Client: My target is nitrite reductase from Lysinibacillus xylanilyticus, possibly just one domain of it: MDGRTALDTKKIDNNIKKLRMYPWFNELYDHKEHHRSFFANIKVRKYLESSLRVSRLLNNEREQKRFIRMLEEVAQVRNK

My starting nanobody is: QVQLQESGGGLVQAGGSLRLSCAASGYTFSIYTMGWYRQAPGKEREFVAAISYLGSTKYADSVKGRFTISRDNAKNTVYLQMNSLKPEDTAVYYCAARSFSSPEFRYWGQGTQVTVSS

Here is the predicted structure of the unmutated complex.
Amino acid sequence: MDGRTALDTKKIDNNIKKLRMYPWFNELYDHKEHHRSFFANIKVRKYLESSLRVSRLLNNEREQKRFIRMLEEVAQVRNK
Amino acid sequence: QVQLQESGGGLVQAGGSLRLSCAASGYTFSIYTMGWYRQAPGKEREFVAAISYLGSTKYADSVKGRFTISRDNAKNTVYLQMNSLKPEDTAVYYCAARSFSSPEFRYWGQGTQVTVSS
Repeated sequence: MDGRTALDTKKIDNNIKKLRMYPWFNELYDHKEHHRSFFANIKVRKYLESSLRVSRLLNNEREQKRFIRMLEEVAQVRNK
Repeated sequence: QVQLQESGGGLVQAGGSLRLSCAASGYTFSIYTMGWYRQAPGKEREFVAAISYLGSTKYADSVKGRFTISRDNAKNTVYLQMNSLKPEDTAVYYCAARSFSSPEFRYWGQGTQVTVSS
């Protein structure tokens, strides 16, 4: 039996709420090709559960670019 | 460094159509918001259209319904399809680029002349 707890959905939702205050993220969150990944993709949700990664995402353009590339990658796999 | 080169300008009769292209060279075109501005003699440079890094578009009221901005990330190119052209559309058209997270266009092309005759 896997002893891991489920994702902390409240923490993820709080972090998304903080990020959505930024126009670039809000556009990304609402984009039809990416929106599903924020609630359905485990890699994306595990990323957003980390307050440390979310803090870096708010303040670091290199991290922002990496996040966008991750979203593109998971969307390509989903659509294949 | 992003470098921008416009093409497709020229002389066209009122009511006609013209397609402008802007070839971008640089590292990560897909994360840039691209735009078109224009400047007529004696007037300030004005916004025409923009397309975000995700494909969302905005237009100046004076061109809505007549102009269409689009992008092809595989070719690092942004386009402006201009239909139902009017003499008032006569201007030098500039391609512009900004990073997805920046509020200001930092990179500009040299411009291409569009002249619409009656």

Where does it sit?

Consultant: On a mostly helical patch. With each chain numbered sequentially, not by an antibody scheme, the binder's CDR1 rests I31 against target K65. In CDR2, S52 hydrogen-bonds to target E27, Y53 to the backbone of target W24, and L54 lies against target E27, L28 and H31. In CDR3, S99 hydrogen-bonds to target E61, F100 nestles against target W24, Q64 and I68, and S101 also touches W24. All structures and outcomes here are computed, and no experiment supports them.

Client: What does S52L do in the first round?

Consultant: It ranks worse than the start, which remains the current lead. The serine in CDR2 hydrogen-bonds to target E27, whereas leucine is bulkier and has no polar group to offer a carboxylate. The variant has no reliable pose, so blaming the lost bond is an inference.

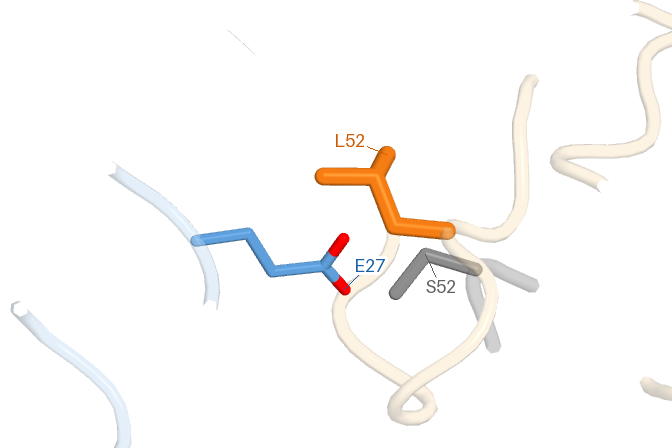
S52L beside target E27, with the old side chain in gray, the new one in orange and target residues in blue. Dashes in these pictures mark polar contacts in a single prediction; some don't hold up in repeat predictions, and the text doesn't count them.

Client: And S101N, in CDR3?

Consultant: That is predicted to improve binding, and it becomes the current lead. Asparagine keeps the contact with target W24 and adds a hydrogen bond to target Q64, plausibly because its amide reaches farther than serine's hydroxyl. Binder S99 loses its bond to target E61, but the exchange appears favorable.

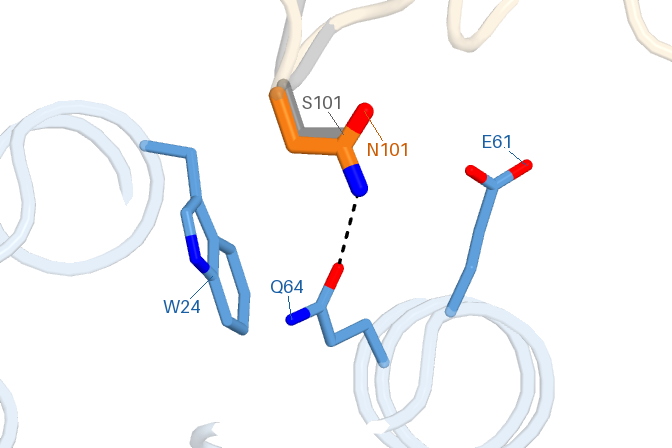
S101N with target W24, E61 and Q64.

Client: With N101 in place, how does L54K fare?

Consultant: It ranks far worse, so leucine stays. L54 lies against target E27, L28 and H31, and in the current lead its backbone also hydrogen-bonds to H31. The lysine variant cannot be placed with confidence. Although E27 is acidic, this spot may need a branched nonpolar surface more than a positive charge.

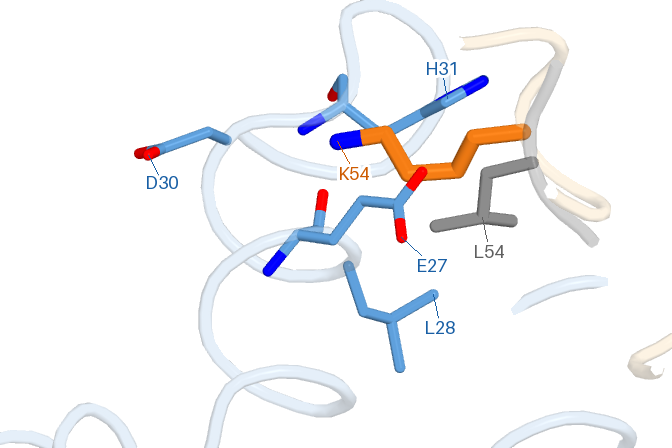
L54K laid onto the earlier design's pose, with target E27, L28, D30 and H31.

Client: What about Y27D in the binder's CDR1?

Consultant: It is predicted to be neutral and is not carried forward. Neither tyrosine nor aspartate makes a consistent target contact here, which probably explains why so large a chemical change matters so little.

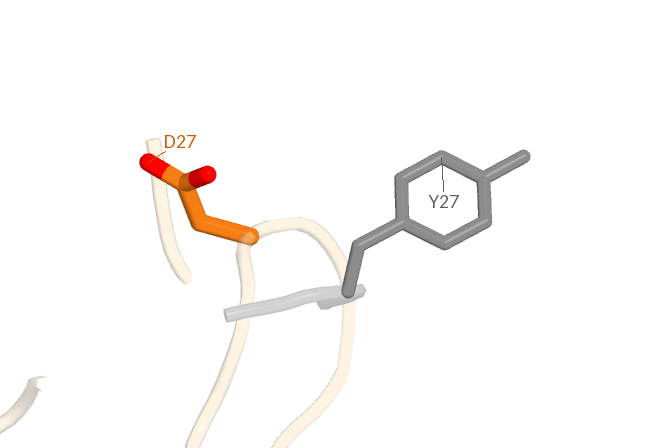
Y27D with the old binder laid onto the new pose and no target residue close enough to draw.

Client: How does Y53R compare?

Consultant: It underperforms badly in silico. The CDR2 tyrosine hydrogen-bonds to the backbone of target W24, and with arginine no dependable pose emerges. Arginine can donate hydrogen bonds too, but a flexible, charged chain may be a poor substitute for a rigid ring holding a hydroxyl in position.

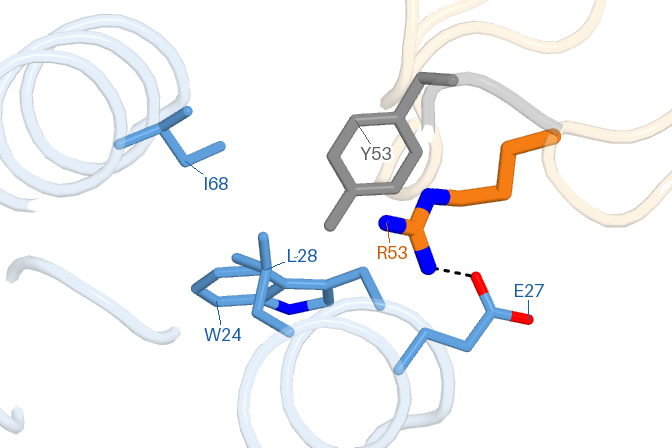
Y53R with target W24, E27, L28 and I68.

Client: And Y53L at the same position?

Consultant: Binding is predicted to weaken sharply, so tyrosine stays. Leucine is hydrophobic but shorter, and its side chain cannot bond to the backbone of target W24. Its placement is uncertain, though the result suggests that hydrophobicity alone is insufficient.

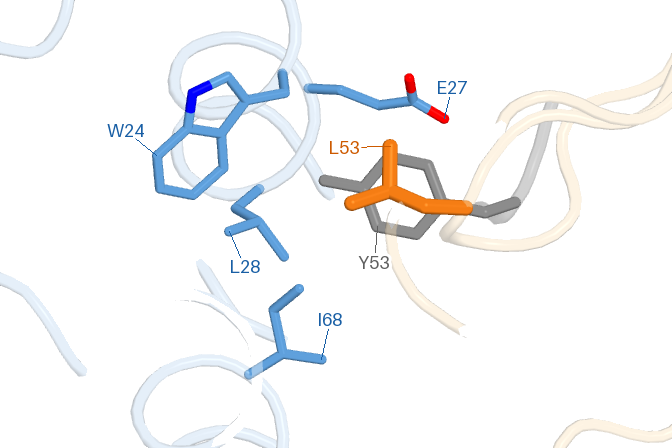
Y53L with target W24, E27, L28 and I68.

Client: What happens with S52K and L54H together?

Consultant: The pair ranks far worse and is dropped. It replaces both the serine bonded to target E27 and the leucine lying against target E27, L28 and H31. No trustworthy pose results, and this round cannot divide the blame between the mutations.

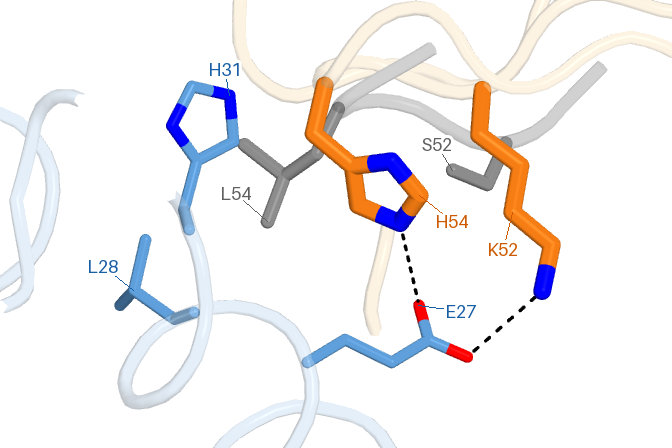
S52K and L54H with target E27, L28 and H31.

Client: What does S52R do?

Consultant: It is predicted to impair binding. Arginine could in principle replace serine's hydrogen bond to target E27 with a salt bridge, but no convincing arrangement appears. Its side chain may simply be too long for a gap that serine spans.

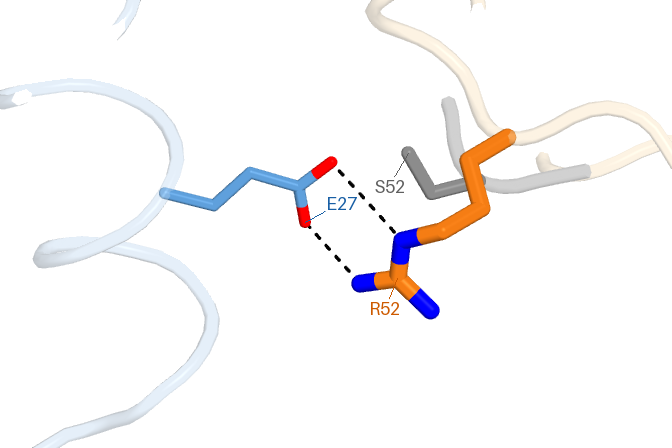
S52R beside target E27.

Client: And S52G?

Consultant: That is predicted to be strongly deleterious. Glycine removes the hydroxyl available to target E27 and may loosen the CDR2 loop; the pose becomes uncertain. Since both smaller and larger residues lose ground, serine seems to supply more than compactness.

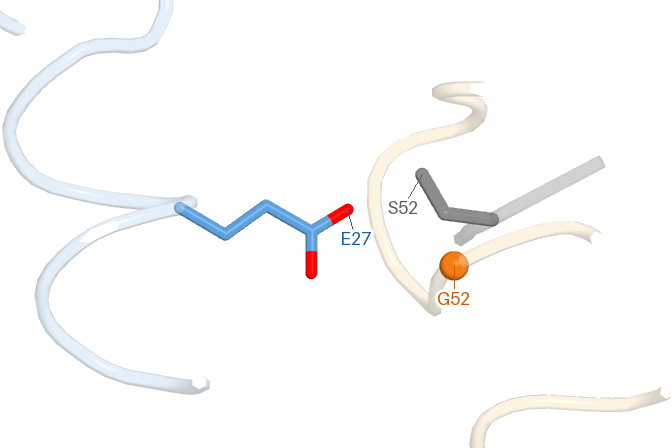
S52G beside target E27.

Client: Back in CDR3, how does N101A do?

Consultant: It ranks far below the current lead. Asparagine touches target W24 and hydrogen-bonds to target Q64, while the alanine variant has no well-defined placement. A methyl group offers neither the reach nor the polarity of an amide, which probably accounts for the loss.

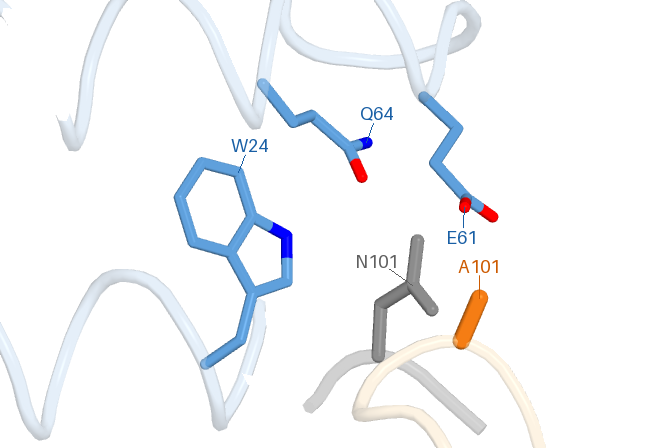
N101A laid onto the earlier design's pose, with target W24, E61 and Q64.

Client: What is the outcome for Y53E?

Consultant: It is predicted to weaken binding greatly. Tyrosine's bond to the backbone of target W24 gives way to an unresolved pose. Repulsion from target E27 might contribute, but positive and nonpolar replacements also fare poorly, so losing tyrosine itself is the simpler explanation.

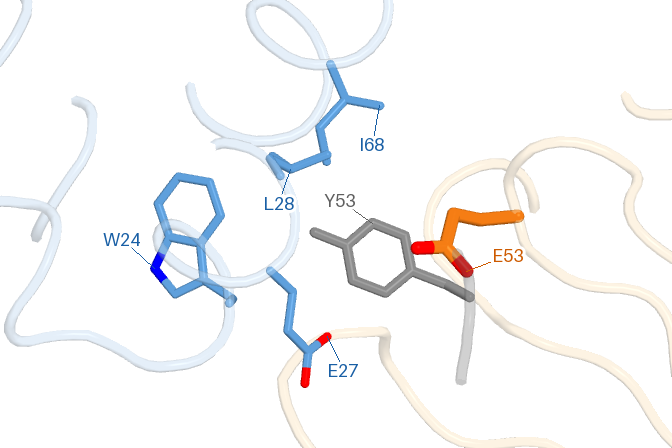
Y53E with target W24, E27, L28 and I68.

Client: What about S52K on its own?

Consultant: It ranks far worse, so lysine does not need L54H to cause a large drop. There is no reliable pose, and again I suspect the loss of serine's short hydrogen bond to target E27. The contacts do not explain why lysine and glycine cost more than arginine and leucine.

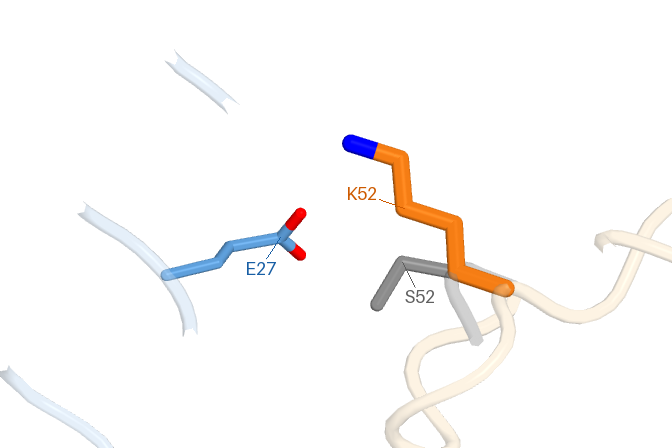
S52K beside target E27.

Client: And S52R combined with F100M?

Consultant: Together they underperform heavily in silico, and neither is kept. The serine facing target E27 is gone, as is the ring against target W24, Q64 and I68, and the binder's position is unclear. The drop exceeds that for S52R alone, suggesting that methionine adds a cost, at least alongside arginine.

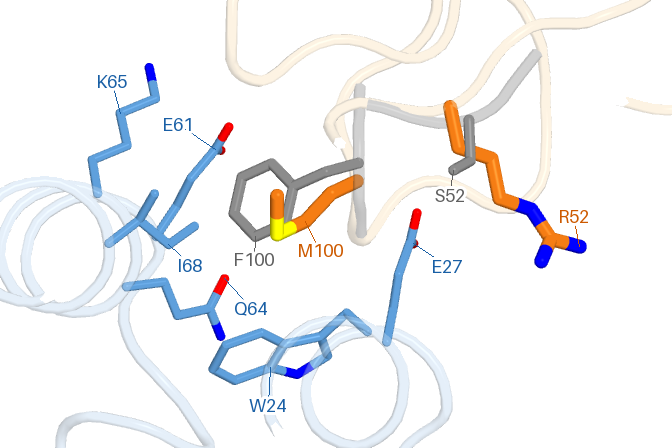
S52R and F100M with target W24, E27, E61, Q64, K65 and I68.

Client: How does Y53P come out?

Consultant: Far worse in the ranking. Proline has no donor for a bond to the backbone of target W24, and its ring constrains the main chain, possibly reshaping CDR2. Without a credible pose, those effects cannot be separated.

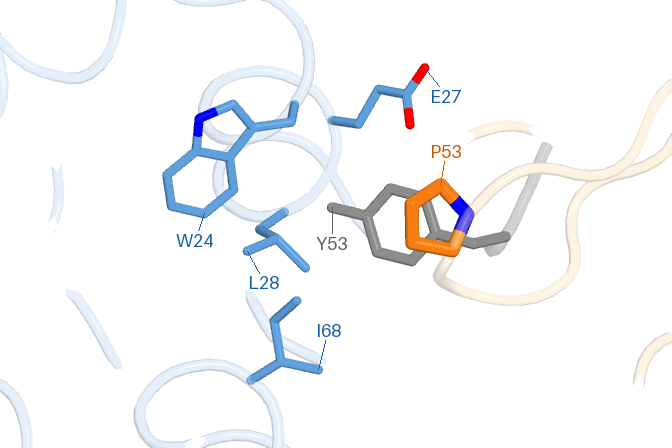
Y53P with target W24, E27, L28 and I68.

Client: What does F100N do in CDR3?

Consultant: It is predicted to strengthen binding, and it joins S101N in the current lead. Phenylalanine lies against target W24, Q64 and I68; asparagine keeps W24, gives up I68 and hydrogen-bonds to Q64. Amides suit one another because each can both donate and accept.

Other contacts shift too. The backbone of binder Y27 gains a hydrogen bond to target K65, and binder T28 now touches and hydrogen-bonds to target E61. Meanwhile, binder L54 loses its backbone bond to target H31, and N101 no longer rests on target W24. The benefit may come partly from a reseating that engages CDR1.

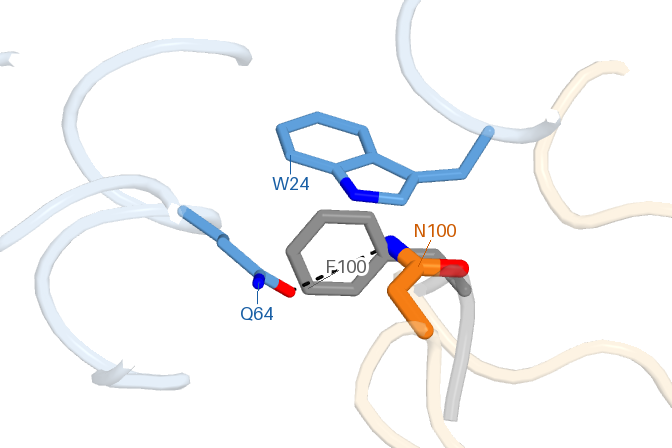
F100N with the old binder laid onto the new pose, showing target W24 and Q64.

Client: On that design, what about Y27D together with I31V?

Consultant: The pair outperforms the current lead in silico, and both mutations are carried forward. Binder D27 keeps the backbone bond to target K65 and adds a salt bridge to target R62, which binder T28 now touches as well. Binder I31 by this stage contacts target E61, K65 and I68; the smaller valine contacts E61, Q64 and K65.

The charge pairing is an attractive explanation, and Y27D may be neutral in the earlier round because that position is not yet engaged. However, neither mutation appears alone in this background, so neither can take the credit.

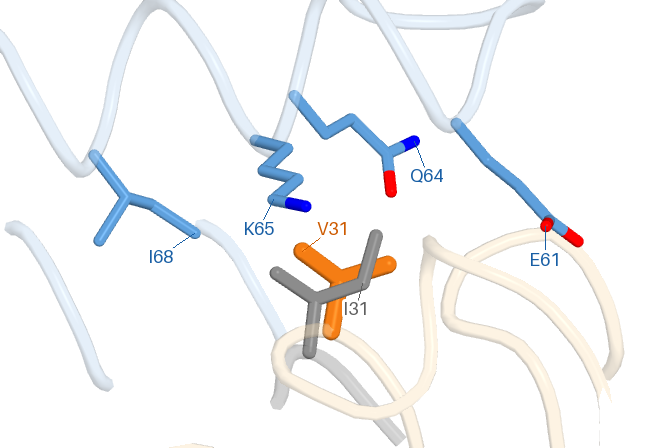
I31V with target E61, Q64, K65 and I68.

Client: How does S56N fare in CDR2?

Consultant: It ranks about the same, so serine stays. S56 only grazes target E27, while asparagine reaches it with a hydrogen bond. That bond may merely repay the cost of displacing water, so an added contact need not mean a better design.

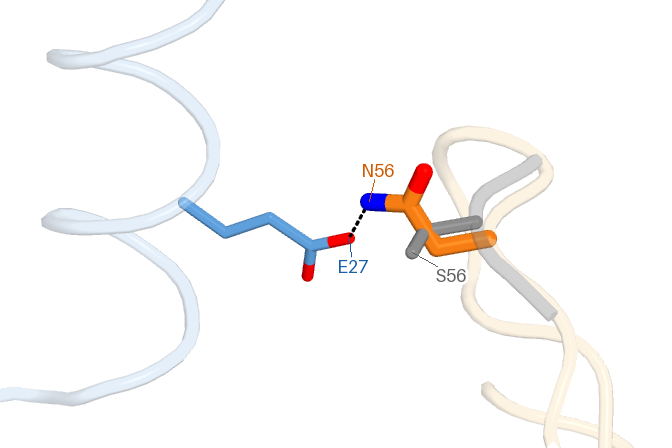
S56N beside target E27.

Client: What does Y53L do in the current lead?

Consultant: It is again predicted to be strongly deleterious. Here tyrosine lies against target W24 and I68 while hydrogen-bonding to the W24 backbone. Leucine still touches W24 but loses both the bond and I68, supporting the idea that this position needs tyrosine's reach and hydroxyl.

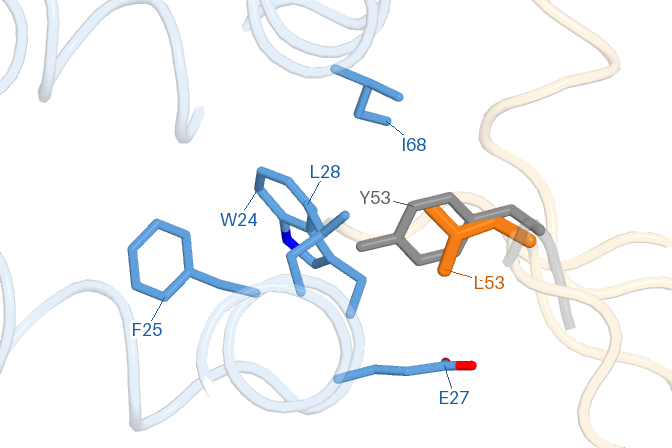
Y53L with target W24, F25, E27, L28 and I68.

Client: And N100S with N101V?

Consultant: That combination ranks far worse, and both asparagines stay. Serine at 100 preserves the contact with target W24 and the hydrogen bond to target Q64. Valine at 101 loses its predecessor's bond to Q64 and only brushes target L58 and Q64. This points toward N101V, in keeping with N101A, although the serine may contribute.

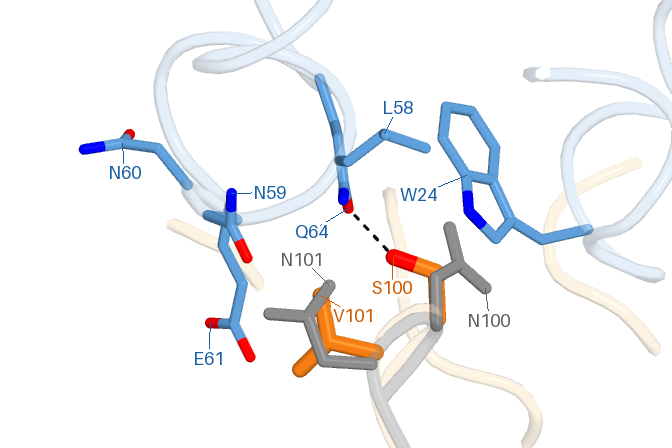
N100S and N101V with target W24, L58, N59, N60, E61 and Q64.

Client: Which design is best overall?

Consultant: The one carrying Y27D, I31V, F100N and S101N. It ranks far better than the start, though confidence in its predicted interface is only moderate. Its sequence is: QVQLQESGGGLVQAGGSLRLSCAASGDTFSVYTMGWYRQAPGKEREFVAAISYLGSTKYADSVKGRFTISRDNAKNTVYLQMNSLKPEDTAVYYCAARSNNSPEFRYWGQGTQVTVSS

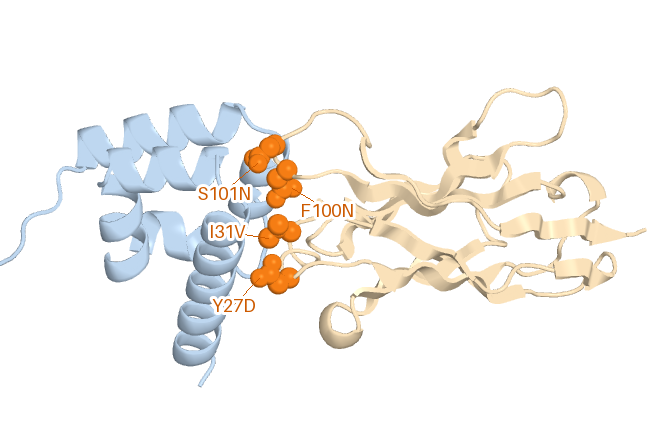
The whole final complex, with the target in pale blue, the binder in pale orange and side chains that differ from the start as orange spheres.

Client: So what does this target want from a binder?

Consultant: In CDR2, the predictions favor a small hydroxyl at 52 for target E27, tyrosine at 53 to bond to the backbone of target W24 and lie against W24 and I68, and leucine at 54 against target E27, L28 and H31.

In CDR3, they favor asparagines at 100 and 101, both hydrogen-bonding to target Q64, with N100 also touching target W24. In CDR1, they favor aspartate at 27 and valine at 31 as a pair, the acid meeting target R62 and the valine resting on target E61, Q64 and K65. Binder T28 and Y32 both hydrogen-bond to target E61, though no mutation probes their importance.

The predictions argue against long basic residues at 52 through 54, however inviting target E27 looks, against leucine or glycine at 52, against leucine, glutamate or proline at 53, and against small nonpolar residues at 101. Overall, they favor polar groups with suitable reach, supported by the tyrosine and leucine of CDR2.